# Designing a minibinder for UPF0235 protein Smar_0527

The target is UPF0235 protein Smar_0527, from Thermoprotei.

Target sequence: MSENNEVINKILKILQESKDGVIIPIYVKPNSDRDALVLEGDELVFYTTEIPEKGRANAALIRFLSKKVGLPHSKIDIIYGARTRSKKILVRDIDTEKLAEKLTEIISSQ

Starting binder sequence: PDLLAVALFLKGLFDADLIDFSEIRQFVRRYAKREGLSNEQARELIRLGLKVIDFDEDQREIMEDLIKEYQQ

A model of the two together, with the target as the first chain:
């Protein structure tokens, strides 16, 4: 679908390659009514029901990505912004195109 | 190294909200590498952390999964 091509292209521009894996810049909105990953404009936003204390929202994000992308928790780390809403997530053992495909599927399925 | 003392140090910081779950997970990886912990020692540190730190259910599951990184 042309709309999925538009979404995957936006995600490819968001993702950052590094020597250690693929970095996902994500903005986190805690205290929401559900856990969801959404593309808002040109930004990835993770909504979570968790409160923003003691890494609860961070744990929810790691669990969400692990389940949806199909990687163990140990391959997913918050490398920047642990205590802020703007975060960078390192995902190991996956290439950029494959991760973009997975993220597009997640966003498209709501 | 005194792994219980490390775990209790992390507990103190976590309880005081000076370090959170994500920072503990990163600390364990860096500490194991820097101190040259064996896989058994790394697993022990994680298990001690799980025992003394009051993680929520999601955090506990993620930390238990981290043990698998050190299984051999």
């Amino acid at each position: 679908m042309s709309e999925n091509n538009e979404v995957i292209n936006k995600i490819l521009k968001i993702l950052q390659e590094s020597k250690d894996g693929v970095i996902i810049p994500i903005y986190v909105k805690p205290n929401s009514d559900r856990d969801a990953l959404v593309l808002e404009g040109d930004e990835l936003v993770f909504y979570t029901t968790e409160i923003p204390e003691k890494g609860r929202a961070n744990a929810a994000l790691i669990r969400f990505l692990s389940k949806k992308v199909g990687l163990p928790h140990s391959k997913i780390d918050i490398i920047y912004g642990a205590r802020t809403r703007s975060k960078k997530i390192l995902v190991r053992d996956i290439d950029t195109e494959k991760l973009a495909e997975k993220l597009t599927e997640i966003i498209s399925s709501q | 190294p005194d792994l219980l003392a490390v775990a209790l140090f992390l507990k103190g910081l976590f309880d005081a909200d000076l370090i959170d779950f994500s920072e503990i997970r990163q600390f364990v990886r860096r500490y194991a590498k820097r101190e040259g912990l064996s896989n058994e020692q790394a697993r022990e540190l994680i298990r001690l952390g799980l025992k003394v730190i009051d993680f929520d259910e999601d955090q506990r599951e993620i930390m238990e999964d981290l043990i698998k990184e050190y299984q051999q």

All structures and binding outcomes here are computational predictions, and none has been measured.

## Trial 1: R25N

Judge the R25N variant of the starting binder: does predicted binding drop?

Result: Yes, it drops. Binder R25, on helix 2, forms a salt bridge with target D77 and hydrogen bonds to the backbone of target H73 and I76. With asparagine there, the binder cannot be placed reliably on the target. The shorter, neutral side chain probably cannot stand in for that network in this design. The starting design remains the current lead.

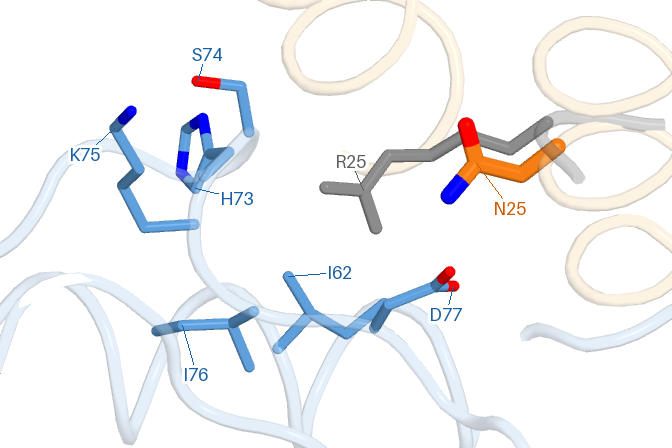
R25N, with the old side chain in gray, the new one in orange and target residues, including H73, I76 and D77, in blue. Here and below, any dashes link polar atoms that lie close in one sampled model; some don't hold up in repeat predictions, and the text doesn't count them.

## Trial 2: L18Y/R29Y/D56N/D65Y

Is modelled binding enhanced by L18Y/R29Y/D56N/D65Y?

Result: No, it is greatly diminished, and no dependable complex emerges. In the current lead, binder R29 pairs with target D77, binder D56 pairs with target R56, and binder D65 hydrogen bonds to target H73, while binder L18 only grazes target R83. Removing the charged partners may be the cost, but no single substitution can be blamed.

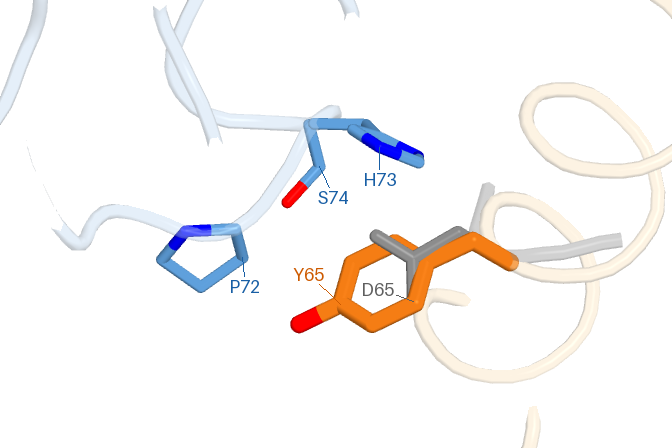
D65Y beside target P72, H73 and S74.

## Trial 3: R25L

Does R25L reduce the binder's predicted affinity?

Result: Yes, it seems to decrease sharply, and the binding position becomes uncertain. Leucine has neither a charge to offer target D77 nor a side-chain donor for the target backbone. A hydrocarbon side chain appears poorly suited to this polar patch.

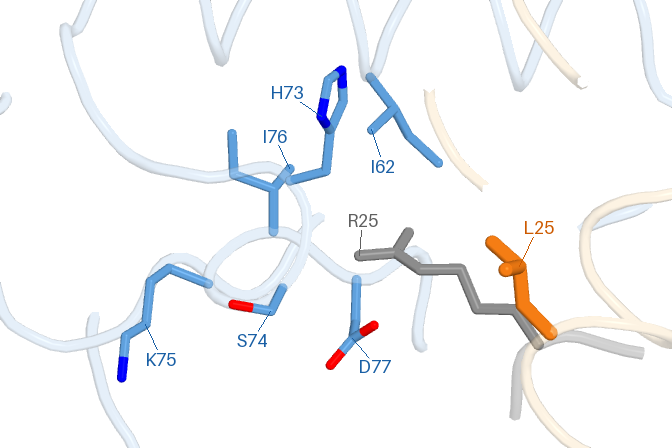
R25L near target H73, S74, I76 and D77.

## Trial 4: R25M

Does R25M sacrifice computed binding strength?

Result: Yes, strength is sacrificed in the prediction, which yields no trustworthy arrangement of the two proteins. Methionine is long and flexible like arginine, but lacks the guanidinium group that engages target D77 and the nearby backbone. Length alone does not seem to be enough at binder position 25.

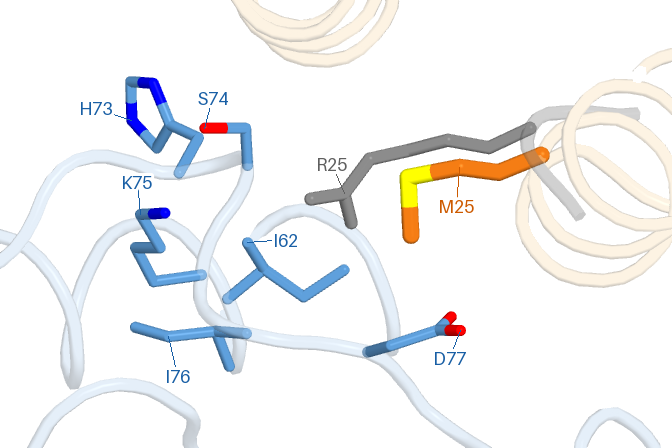
R25M with target I62 and the stretch from H73 to D77.

## Trial 5: L18A/R25M/D58E/I62V

Judge the L18A/R25M/D58E/I62V variant: is binding expected to drop?

Result: Yes, steeply, and the new contacts cannot be read with confidence. R25M is already unfavorable alone. On helix 4, D58E lengthens the acid that pairs with target R63, and I62V trims a side chain resting against target A59, I62 and H73. L18A shortens a marginal contact with target R83. These may add to the loss, though their shares are unknown.

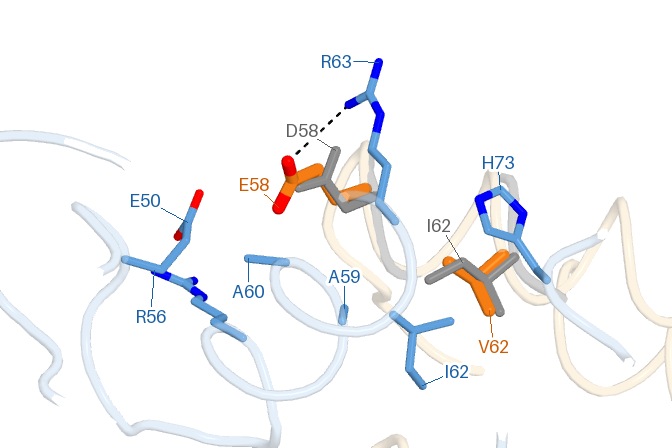
D58E and I62V facing target residues including A59, I62, R63 and H73.

## Trial 6: D17P/F21V/E23P/D58E

Is predicted binding enhanced by D17P/F21V/E23P/D58E?

Result: No, it is much diminished, with no convincing docked structure. Binder D17 and E23 both form salt bridges with target R83, which proline cannot do, and a proline at position 23 could also distort helix 2. F21V shrinks the side chain lying against target A59, and D58E lengthens the partner of target R63. Any of these could contribute.

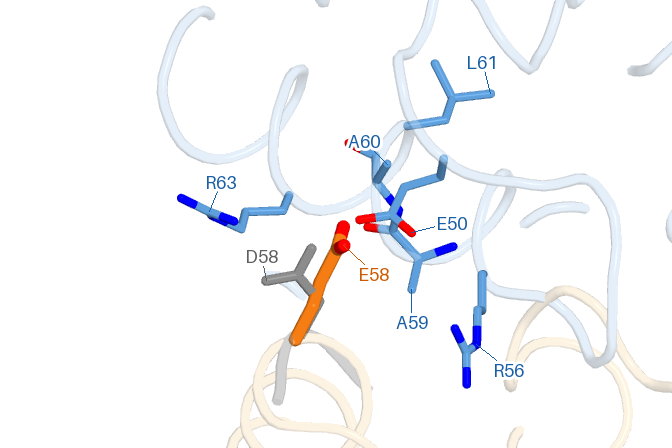
D58E near target E50, R56 and R63, with the variant laid onto the earlier design's pose.

## Trial 7: F14Y/L18E/S22Y/D56T

Does F14Y/L18E/S22Y/D56T reduce modelled affinity?

Result: Yes, it seems to decrease, and the variant's placement is unresolved. In the current lead, binder F14 leans on target K54, binder L18 skims target R83, and binder S22 hydrogen bonds to target N58. Tyrosine may be too bulky for the serine's place, and threonine cannot keep the salt bridge from binder D56 to target R56. Neither explanation is tested alone.

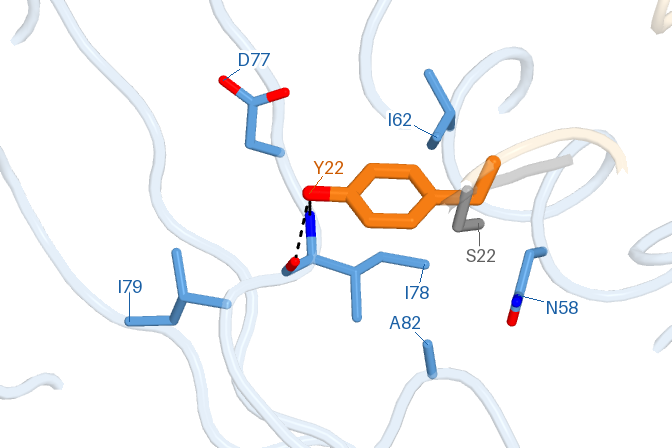
S22Y among target residues including N58, I78, I79 and A82.

## Trial 8: D65P

Does D65P sacrifice predicted binding strength?

Result: No, it is roughly preserved. Binder D65 lies against target H73 and hydrogen bonds to its side chain and backbone, whereas proline makes no lasting contact. Elsewhere, binder F21 gains packing with target G55, N58 and I62, binder F14 and D20 lose touch with target K54, and binder D56 moves clear of the like-charged target E50. Gains and losses may cancel. The substitution is not carried forward.

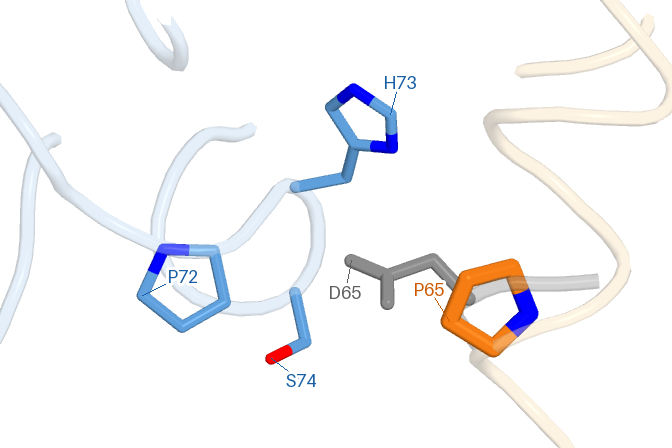
D65P next to target P72, H73 and S74.

## Trial 9: D20L/D56Q/Q59D/I62W

Judge the D20L/D56Q/Q59D/I62W variant: does computed binding drop?

Result: Yes, it drops a long way, leaving no reliable model of the complex. Binder D20 had rested on target K54 and G55, and binder D56 had paired with target R56. Aspartate cannot donate the hydrogen bond that binder Q59 makes to the target K54 backbone, and tryptophan may crowd target A59, I62 and H73. These effects cannot be separated.

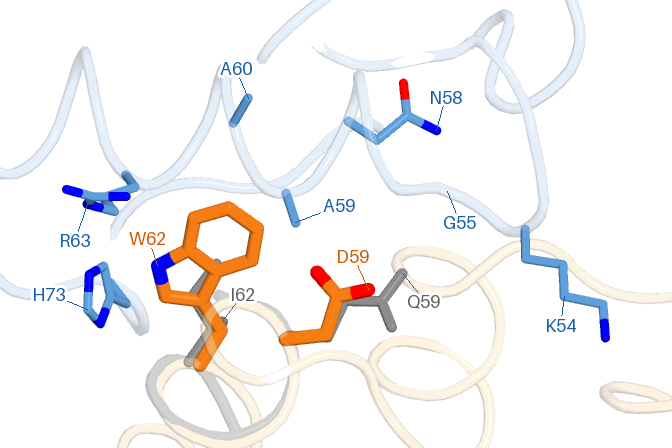
I62W and Q59D near target K54, A59 and H73, with the variant laid onto the earlier design's pose.

## Trial 10: F21L

Is binding predicted to be enhanced by F21L?

Result: No, it is predicted to be diminished, and the binder's position is no longer well defined. Binder F21, on helix 2, sits against target A59. Leucine is also hydrophobic, so the loss suggests that the size or flat shape of the ring matters. The starting design is still the current lead.

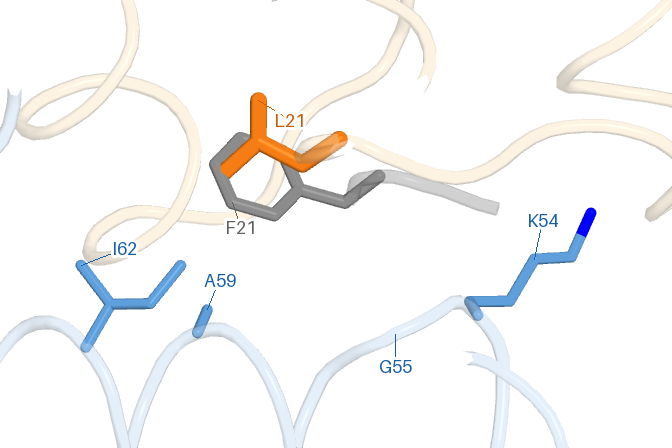
F21L with target K54, G55, A59 and I62.

## Trial 11: L66Y

Does L66Y reduce the binder's computed affinity?

Result: No, it seems to increase greatly. Binder L66, on helix 4, has no consistent contact with the target, but tyrosine reaches target S74. Binder F21 gains contact with target I62, while binder R25 settles against target D77 and shifts a backbone hydrogen bond from target H73 to S74. Binder D56 also moves away from target E50.

The longer aromatic side chain plausibly fills a gap and helps seat the binder. The L66Y variant becomes the current lead.

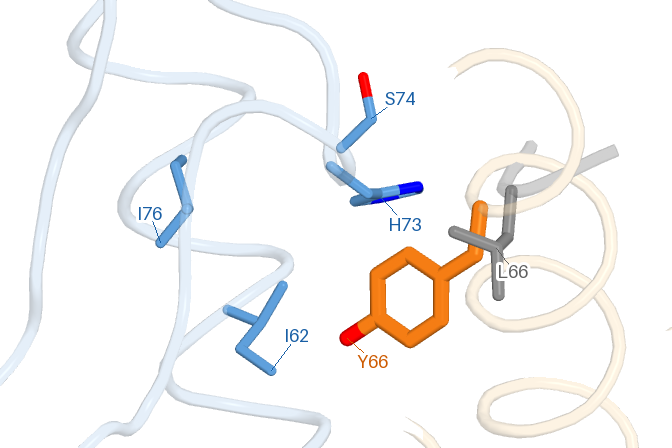
L66Y beside target I62, H73, S74 and I76.

## Trial 12: D17E

Does D17E sacrifice modelled binding strength?

Result: Yes, the model loses strength. In the current lead, the backbone of binder loop residue D17 hydrogen bonds to target R83. Glutamate instead lies against target K54 and near target E53, while the backbone of binder L18 takes over the bond to R83. Repulsion from E53 may explain the loss in this setting. The current lead stays.

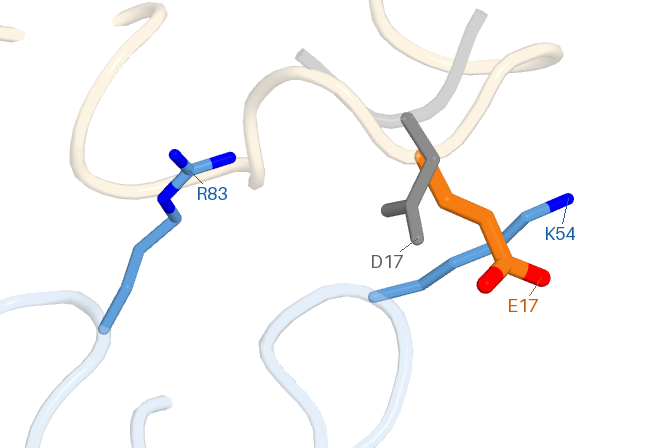
D17E with target K54 and R83.

## Trial 13: E69Q

Judge the E69Q variant: does predicted binding drop?

Result: Yes, it drops. Binder E69, on helix 4, only brushes target S74, and glutamine finds no stable partner here. Binder R25 regains its bond to the target H73 backbone, but binder F21 loses contact with target I62, and binder D56 again approaches target E50. The local contacts explain little, so these distant shifts may be responsible. The current lead is unchanged.

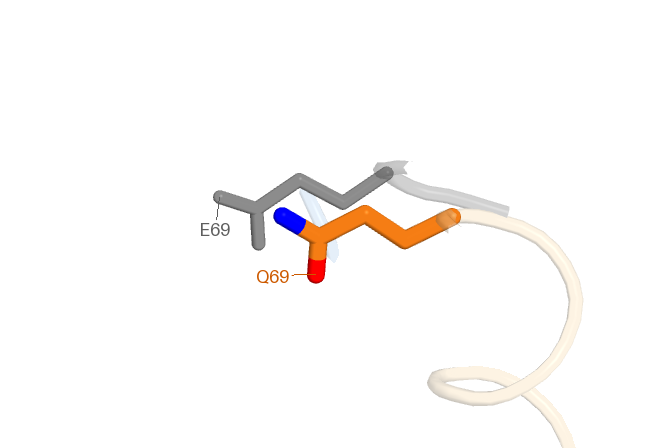
E69Q, with no target residue close enough to be drawn.

## Trial 14: D56H/D65H/Y66L/E69S

Is computed binding enhanced by D56H/D65H/Y66L/E69S?

Result: No, it is strongly diminished, and no credible binding mode is found. Y66L undoes the earlier gain at target S74, a likely part of the loss. The other substitutions remove acids that pair with target R56, bond to target H73 and lightly touch target S74, so the reversal cannot take all the blame.

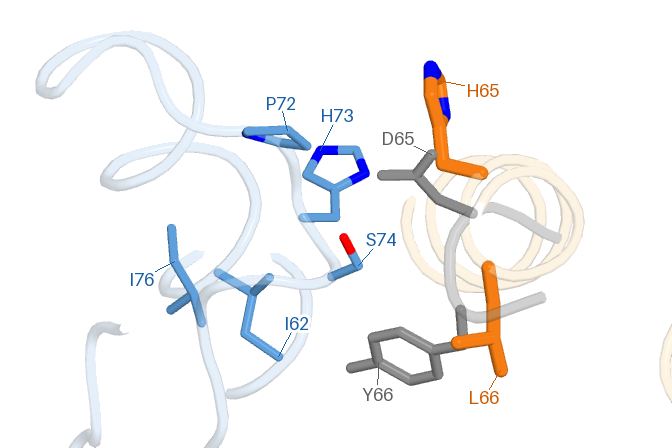
D65H and Y66L near target residues including H73, S74 and I76.

## Trial 15: D17E/R25N/Q59A/E69Q

Does D17E/R25N/Q59A/E69Q reduce predicted affinity?

Result: No, it seems to increase by a wide margin. Binder N25 hydrogen bonds to target D77, replacing the arginine's salt bridge and backbone bonds. Binder Q69 now rests on target S74 and hydrogen bonds to its backbone and to target D77. Binder E17 keeps the backbone bond to target R83, while Q59A gives up a bond to the target K54 backbone and leaves only a faint contact with target A59.

Elsewhere, binder Y66 gains a hydrogen bond to the target I76 backbone, and binder Q26 trades a bond to target D77 for packing against target I79. Binder R29 loses its salt bridge with target D77, and binder D65 its bond to the target H73 backbone.

D17E, R25N and E69Q are each unfavorable alone, although R25N was tried before Y66 was present. Perhaps the smaller N25 lets binder Y66 and Q69 reach backbone groups that arginine had occupied, but no substitution, Q59A included, can be credited individually. This variant becomes the current lead.

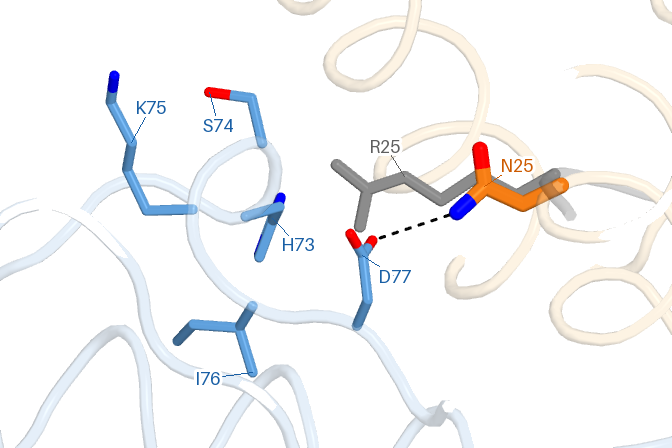
R25N alongside target H73, S74, K75, I76 and D77.

## Trial 16: Q26I

Does Q26I sacrifice expected binding strength?

Result: Yes, a great deal of it. Binder Q26 lies against target I79, whereas isoleucine meets the charged target D77. Binder E23 loses its salt bridge with target R83, and binder Y66 and Q69 lose their bonds to the target backbone. Binder R29 gains contacts with target D77 and R92, and binder I62 with target R63, apparently without compensating. The branched, nonpolar side chain may shift how both helices sit. The current lead stays.

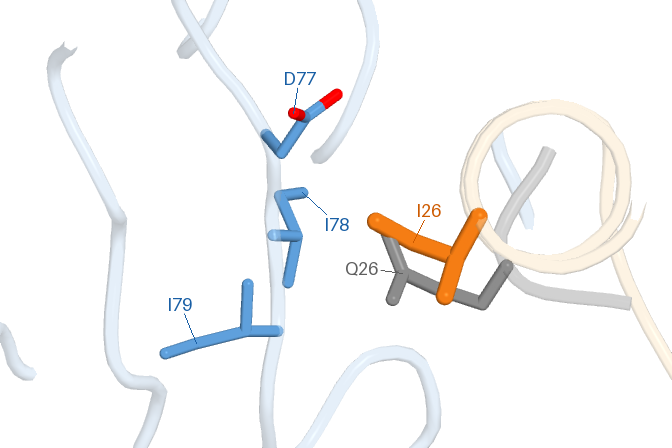
Q26I with target D77, I78 and I79.

## Trial 17: E17M/D20L/E23R/D58E

Judge the E17M/D20L/E23R/D58E variant: does modelled binding drop?

Result: Yes, heavily, and the complex is too uncertain to show new contacts. E23R puts a positive charge where an acid had paired with target R83, and D20L removes a hydrogen-bonding partner of target N58. E17M alters the loop that holds target R83, and D58E lengthens the partner of target R63. Charge repulsion is one plausible cause among several. The variant is not kept.

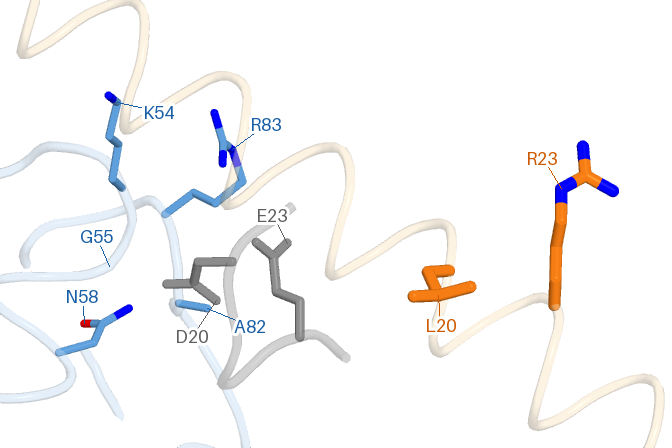
D20L and E23R near target G55, N58, A82 and R83, with the variant laid onto the earlier design's pose.

## What this target wants from a binder

The best design overall comes from trial 15. It carries D17E/R25N/Q59A/L66Y/E69Q and is predicted to bind far better than the start, with a confidently modelled interface.

Final binder sequence: PDLLAVALFLKGLFDAELIDFSEINQFVRRYAKREGLSNEQARELIRLGLKVIDFDEDAREIMEDYIKQYQQ

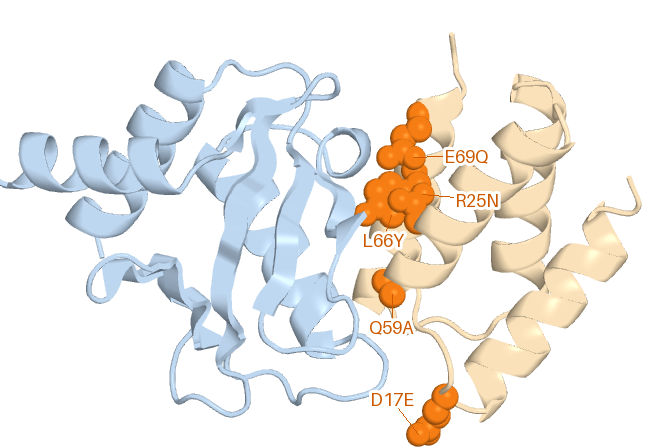
The whole final complex, with the target in pale blue, the binder in pale orange and the side chains that differ from the start as orange spheres.

The predictions favor a binder that engages target S74 to D77 with packing and neutral hydrogen-bonding groups. Tyrosine at binder position 66 is the only substitution that helps alone, and in the final design it meets target S74 and the I76 backbone. Binder N25 and Q69 both bond to target D77, but they are favored only as part of a set with E17 and A59, on a binder that already has Y66. In the starting design, arginine is preferred at position 25 over every replacement tried.

The models also favor keeping binder F21 and I62 as hydrophobic contacts around target A59 and I62, with phenylalanine preferred to leucine at 21, and keeping binder Q26 against target I79. Around them, binder acids E23, D56 and D58 pair with target R83, R56 and R63 respectively, and binder D20 bonds to target N58, though these positions are tested only in combinations. Binder D65 contacts target H73 but seems replaceable, at least in the starting design.

The predictions argue against nonpolar replacements at binder positions 25 and 26, a smaller side chain at 21, and combinations that strip or reverse the negative charges facing the target's arginines. They also favor judging substitutions in context, since one that loses alone can belong to a better combination.